Q: The target is an HxlR family transcriptional regulator from Negativicutes.

Target sequence: MYAFNSKQYECPFDCFIDILKGKWRTTILLLLAQKPQRFAQLQRQIGGISAKVLSENLQVLEANTILHREVYPTVPPTVEYSLTEKGTVLIHIMNDINEWSHTYLINE

Starting nanobody, numbered sequentially along its chain: QVQLVESGGGLVQAGGSLRLSCAASGFSVSNEDMYWYRQAPGKEREWVAAILLDEDRKEYADSVKGRFTISRDNAKNTVYLQMNSLKPEDTAVYYCYVELDDDYWGQGTQVTVSA

Computed backbone of the complex, before any changes:
């Protein structure tokens, strides 16, 4: 058994699944893989997501250090979200799984 | 048809107050970061205040902190700038601004503060 986020898991892979199984989490990560973005930019690009739901998903991803929220002392001040190194590695893994799925699940 | 229409400017004596309004159409102010800028004669346009969607965060330029307050009324789709303790240095055209797929500016409203 493996402990993660106050839960017990039989396999570390299940921790990965739990982090990504929210409806919008993969979409958020893919958008941030393109560039750092403000909250309003993310909400605009994710049609149908409420500010509350977006905030909740961003908090989960930030709490697991997959993304980073930064307040920049620019003029005007800017609040941006970006992938951490952990998040960037996760995107590479997600892309490989997506290609595998196209080859072995969709095309078969 | 994104539009921003500022109002509430005018002439006021130093120490006075004004409230500016920015009526928005074509988008919802509840879903966007909203900004006030100003431009004094012969100067570059400068940022004054922001209300950010992220946690409803409000930010101000150092020159106006403690005197100006930004707010929004989602029901009226309007952003406000309450300006208290006005100084002659606050004399400028005040602009509302939003970044969507492009930059959108209002026409501006003149604020003149006499000594």
């Amino acid at each position: 058994m493996y402990a993660f986020n106050s839960k017990q898991y039989e396999c570390p892979f299940d921790c990965f699944i739990d982090i990504l199984k929210g409806k919008w989490r993969t979409t958020i990560l893919l958008l941030l893989a393109q560039k750092p973005q403000r909250f309003a930019q993310l909400q605009r690009q994710i049609g149908g997501i409420s500010a509350k739901v977006l905030s909740e998903n961003l908090q989960v991803l930030e709490a697991n250090t997959i993304l980073h929220r930064e307040v920049y002392p620019t003029v005007p001040p800017t609040v941006e979200y970006s992938l951490t190194e952990k998040g960037t590695v996760l995107i590479h893994i997600m892309n490989d799984i997506n290609e595998w799925s196209h080859t072995y699940l969709i095309n078969e | 048809q994104v539009q921003l229409v500022e109002s509430g400017g005018g002439l006021v004596q130093a120490g006075g107050s004004l409230r500016l309004s920015c009526a928005a159409s074509g988008f919802s102010v509840s879903n966007e970061d909203m900004y006030w800028y100003r431009q004094a004669p012969g100067k570059e346009r400068e940022w004054v205040a922001a209300i950010l969607l992220d946690e409803d965060r409000k930010e101000y330029a150092d020159s106006v902190k403690g005197r100006f307050t930004i707010s929004r009324d989602n029901a009226k789709n309007t952003v406000y700038l309450q300006m208290n303790s006005l100084k002659p240095e606050d004399t400028a055209v005040y602009y509302c601004y939003v970044e969507l797929d492009d930059d959108y500016w209002g026409q501006g409203t003149q604020v003149t503060v006499s000594a």

All structures and binding effects here are predicted by computation, not measured.

What do p.Glu32Tyr and p.Tyr35Glu do in the nanobody's CDR1?

A: The pair is predicted to destabilize the complex. In the starting design, Glu32 forms a salt bridge with target Arg44, and Tyr35 rests against target Pro76. The variant cannot be placed reliably, but losing a charge pair or putting a carboxylate beside proline could each be costly.

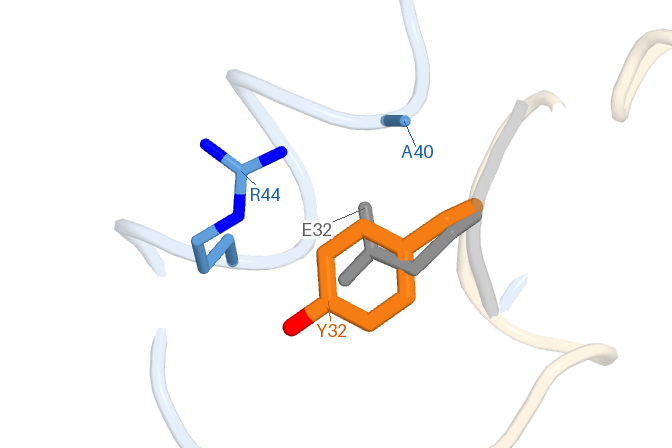
The p.Glu32Tyr change is overlaid on the earlier pose near target Ala40 and Arg44, with the old side chain gray, the new one orange and target residues blue. Here and below, any dashes link polar atoms that lie close in one sampled model; the description keeps to bonds found in a majority of the models.

Q: What about p.Glu59Trp in CDR2?

A: It underperforms the starting design in silico. Glu59 lies against target Pro77, and with tryptophan there the binding mode becomes uncertain. The contacts do not explain why.

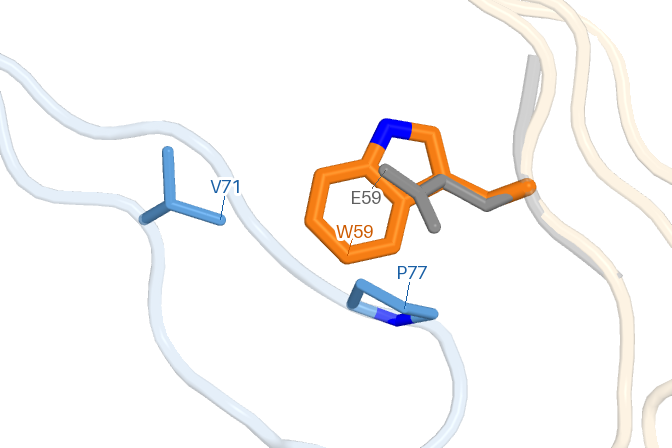
The p.Glu59Trp change is overlaid on the earlier pose beside target Val71 and Pro77.

Q: And p.Leu53Phe, also in CDR2?

A: This design is expected to be a much weaker binder. Leu53 sits against Phe39 and Ala40 on a target helix. No dependable pose emerges with phenylalanine, which is also hydrophobic but may be too bulky here.

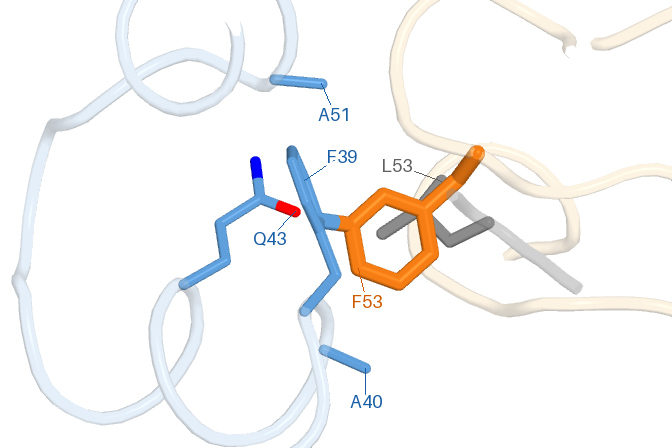
The p.Leu53Phe site is shown with target Phe39, Ala40, Gln43 and Ala51.

Q: How does p.Asp33Val in CDR1 fare with p.Leu53Ser?

A: Together they are predicted to destabilize the complex greatly. Valine cannot make Asp33's salt bridge to target Arg38, and serine offers little nonpolar surface to target Phe39 and Ala40. Either loss could matter, and the new pose is unresolved.

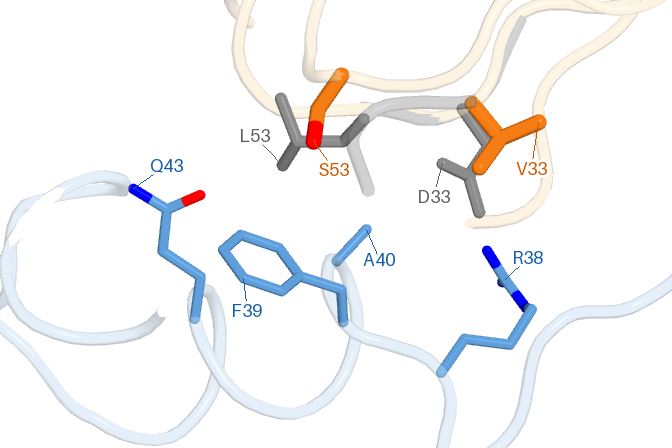
The p.Asp33Val and p.Leu53Ser changes are overlaid on the earlier pose near target Arg38, Phe39 and Ala40.

Q: What happens with p.Glu99Asp and p.Leu100Met in CDR3?

A: The design outperforms the starting nanobody in silico and becomes the current lead. Asp99 keeps the salt bridge to target Arg38 but loses Glu99's backbone hydrogen bond with target Arg44. Met100, like leucine, only grazes Arg44. The binder's unchanged Asp101 gains a salt bridge to that arginine, which may explain the benefit, though neither mutation can be credited alone.

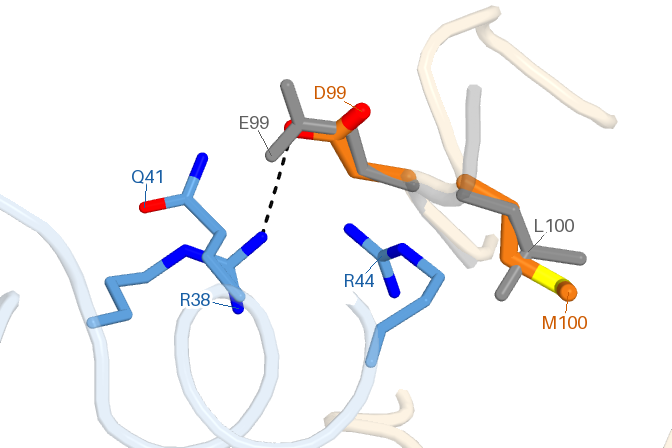
The p.Glu99Asp and p.Leu100Met sites are shown with target Arg38, Gln41 and Arg44.

Q: What do p.Asp54Glu and p.Arg57Tyr do in CDR2?

A: A weaker binder than the current lead is expected. Like Asp54, Glu54 touches target Phe39, pairs with Arg69 and hydrogen-bonds to Tyr81, but it loses contact with target Val79. Tyr57 removes a positive charge near target Arg69 yet finds no steady partner. The binder's Glu55 also loses its bridge to Arg69, so disturbing this acidic cluster may outweigh any relief of repulsion.

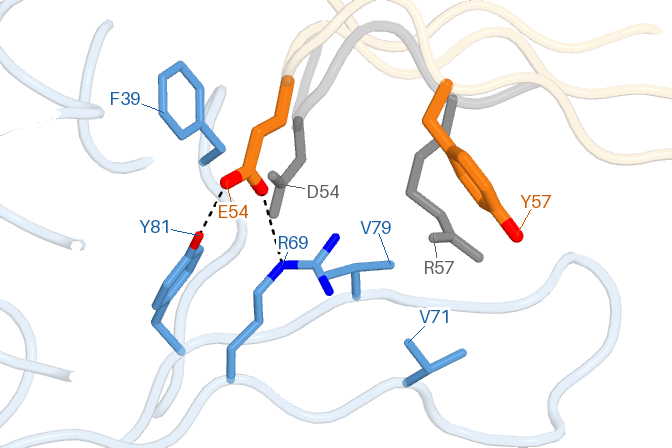
The p.Asp54Glu and p.Arg57Tyr sites are shown with target Phe39, Arg69, Val71, Val79 and Tyr81.

Q: How about p.Asp54Tyr with p.Asp99Ser?

A: This combination falls far short of the current lead in silico. It removes the carboxylates that pair with target Arg69 and Arg38, respectively. The variant has no trustworthy pose, plausibly because neutral side chains cannot replace those salt bridges.

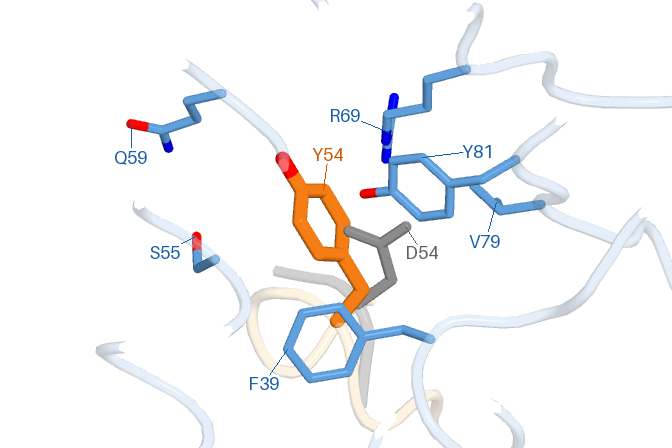
The p.Asp54Tyr change is overlaid on the earlier pose near target Phe39, Arg69, Val79 and Tyr81.

Q: And p.Leu53Val together with p.Glu59Trp?

A: These mutations are predicted to stabilize the complex, and both carry forward into the current lead. The smaller Val53 still meets target Phe39 and Ala40. Where Glu59 reaches only target Pro77, Trp59 spreads over Val71, Pro77, Thr78 and Val79, a largely nonpolar patch suited to a broad ring. Since p.Glu59Trp alone underperforms in the starting design, its value seems to depend on Val53, the CDR3 changes or both.

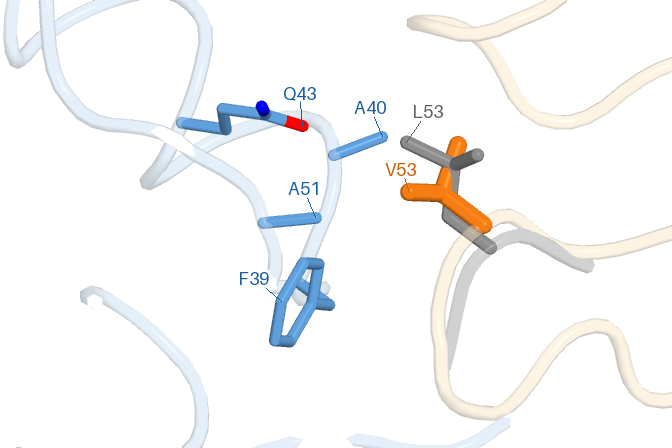
The p.Leu53Val site is shown with target Phe39, Ala40, Gln43 and Ala51.

Q: What does p.Arg57Ile do?

A: It is expected to give a much stronger binder, and this design becomes the current lead. Arg57 holds a positive charge close to target Arg69, whereas neutral Ile57 just brushes Arg69 and Val79. With so little contact, the gain probably comes from relieving repulsion. The earlier Tyr57 design also removes that charge, but uses a larger side chain and alters position 54 too.

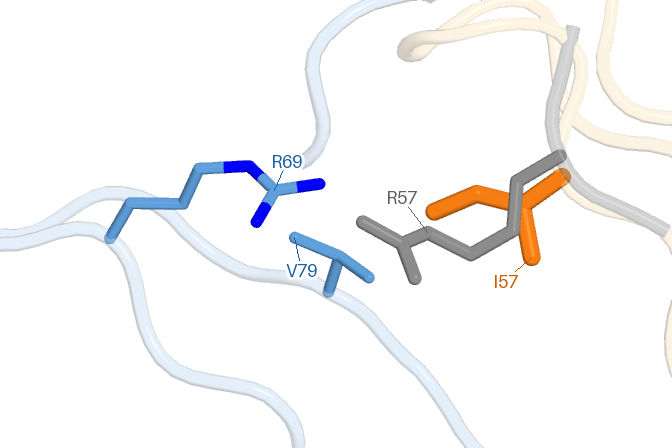
The p.Arg57Ile site is shown with target Arg69 and Val79.

Q: What about reverting two positions with p.Trp59Glu and p.Met100Leu?

A: The design underperforms the current lead by a wide margin in silico. Glu59 retains only target Pro77 from the patch that tryptophan covers. Met100 rests against target Arg44 in the current lead, while Leu100 scarcely reaches it. Both losses may contribute.

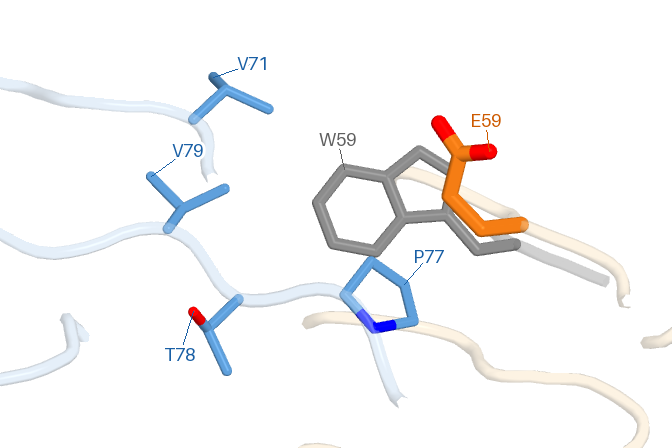
The p.Trp59Glu site is shown with target Val71, Pro77, Thr78 and Val79.

Q: How do p.Ile57Trp and p.Trp59Tyr fare?

A: The prediction is a strongly destabilized complex. Trp57 leans on target Arg69 more than isoleucine does, but Tyr59 keeps only target Pro77 and Val79, giving up Val71 and Thr78. The binder also loses Glu55's bridge to Arg69 and Met100's contact with target Arg44. Bulk at 57 may disturb the charge pairing, while the smaller ring at 59 covers less.

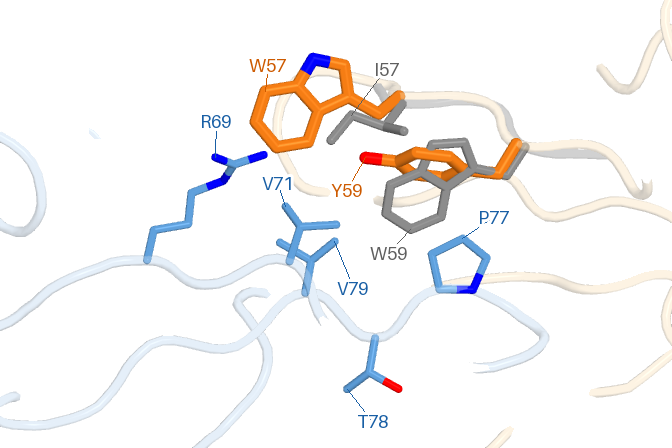
The p.Ile57Trp and p.Trp59Tyr sites are shown with target Arg69, Val71, Pro77, Thr78 and Val79.

Q: What happens with p.Asp33Trp?

A: A far weaker binder is expected. Position 33 trades its salt bridge with target Arg38 for contact with target Phe39 and Val79, and the nanobody shifts. Binder Glu32 and Asp54 lose their bridges to target Arg44 and Arg69, and Val53 leaves Phe39. The new hydrophobic contact apparently cannot repay those losses.

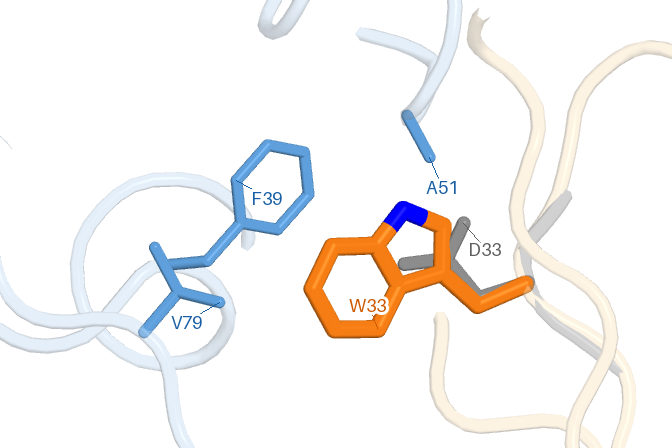
The p.Asp33Trp site is shown near target Phe39, Ala51 and Val79, with the old binder overlaid on the new pose.

Q: And p.Asp54Trp with p.Met100Ser?

A: In silico, this design underperforms badly. Tryptophan lacks the carboxylate that Asp54 offers target Arg69 and Tyr81, and serine is probably too short to replace Met100 against target Arg44. These are inferences, since the variant's placement is uncertain.

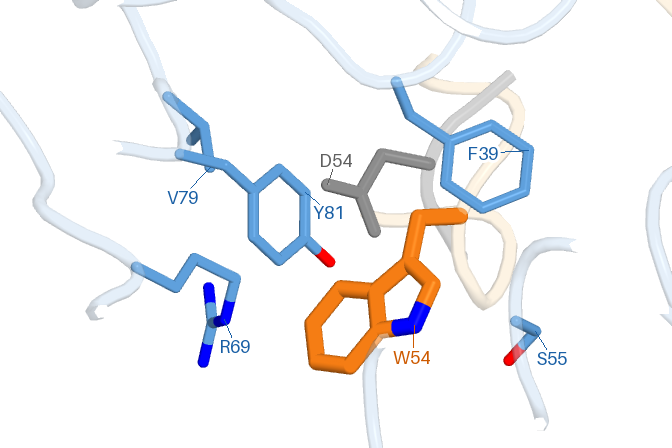
The p.Asp54Trp site is shown with target Phe39, Arg69, Val79 and Tyr81.

Q: What does p.Leu52Phe do in CDR2?

A: It is predicted to destabilize the complex severely. Phe52 makes fuller contact with target Val79 than leucine's light touch, but binder Trp59 loses target Thr78 and Met100 loses target Arg44. The ring may nudge the rest of the interface out of place.

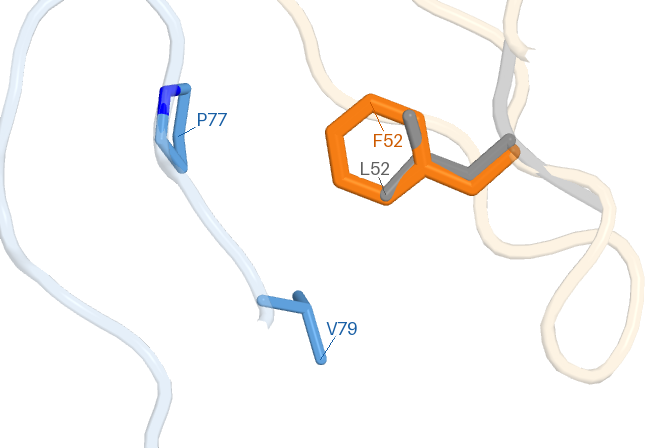
The p.Leu52Phe site is shown with target Pro77 and Val79.

Q: How about p.Tyr35Phe with p.Asp99Glu?

A: The pair underperforms the current lead in silico. Phe35 still rests against target Pro76, and Glu99 still pairs with target Arg38. However, binder Met100 and Asp101 both lose their hold on target Arg44. The Asp101 bridge is also absent with Glu99 in the starting design, hinting that aspartate positions CDR3 better, though the missing hydroxyl at 35 could matter too.

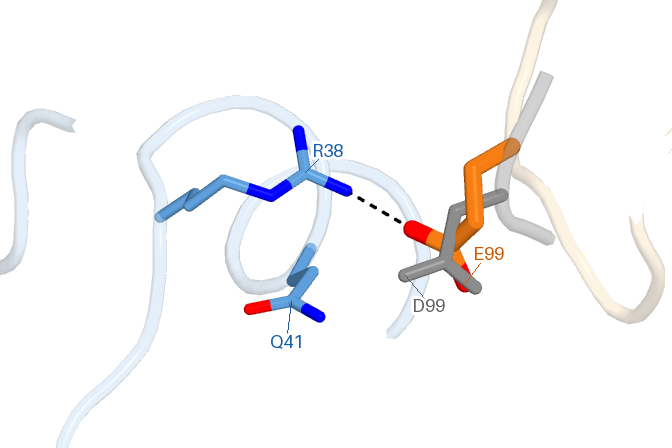
The p.Asp99Glu site is shown with target Arg38 and Gln41.

Q: And p.Asp33Tyr with p.Leu52Trp?

A: This design is expected to bind much more weakly. It removes the acid facing target Arg38 and adds bulk beside target Val79. No reliable pose is found, but the result agrees with the single aromatic substitutions at both positions.

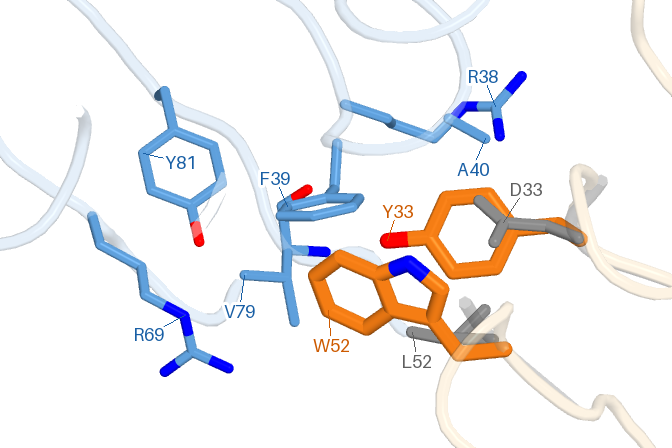
The p.Asp33Tyr and p.Leu52Trp changes are overlaid on the earlier pose near target Arg38, Phe39 and Val79.

Q: Which design is best overall?

A: The one carrying p.Leu53Val, p.Arg57Ile, p.Glu59Trp, p.Glu99Asp and p.Leu100Met. It far outperforms the starting nanobody in silico, and its interface is modelled with confidence.

Final sequence: QVQLVESGGGLVQAGGSLRLSCAASGFSVSNEDMYWYRQAPGKEREWVAAILVDEDIKWYADSVKGRFTISRDNAKNTVYLQMNSLKPEDTAVYYCYVDMDDDYWGQGTQVTVSA

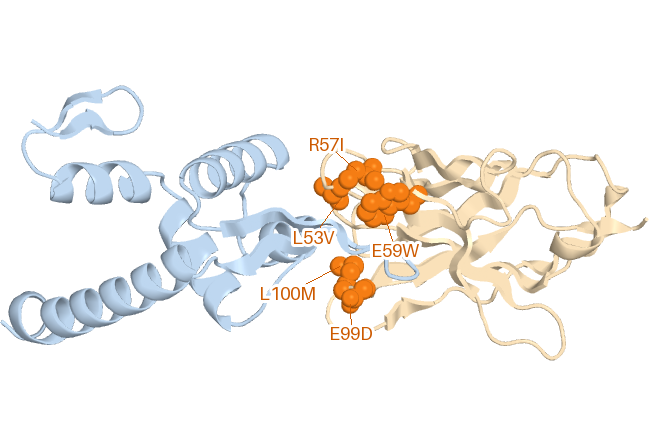
The final complex is shown with the target pale blue, the binder pale orange and the side chains that differ from the start as orange spheres.

Q: What does this target want from a binder?

A: The predictions favor acidic side chains facing its arginines: binder Asp33 and Asp99 at Arg38, Glu32 and Asp101 at Arg44, and Asp54 and Glu55 at Arg69. Asp54 also hydrogen-bonds to target Tyr81.

They favor fitted nonpolar contacts alongside these charges. Binder Val53 meets target Phe39 and Ala40, Met100 lies against Arg44, Tyr35 meets Pro76, and framework Trp47 covers Val75 through Pro77. Trp59 suits the target's Val71, Pro77, Thr78 and Val79 patch, although its benefit appears only alongside other mutations. Position 57 does best with neutral, moderately sized isoleucine.

They disfavor a positive charge near target Arg69, removal of the paired acids, and aromatic bulk at binder positions 33, 52 and 53. Designs with aromatics at 54 or 57 also underperform, though each includes a second mutation. An added local contact is a poor trade when it costs established contacts elsewhere.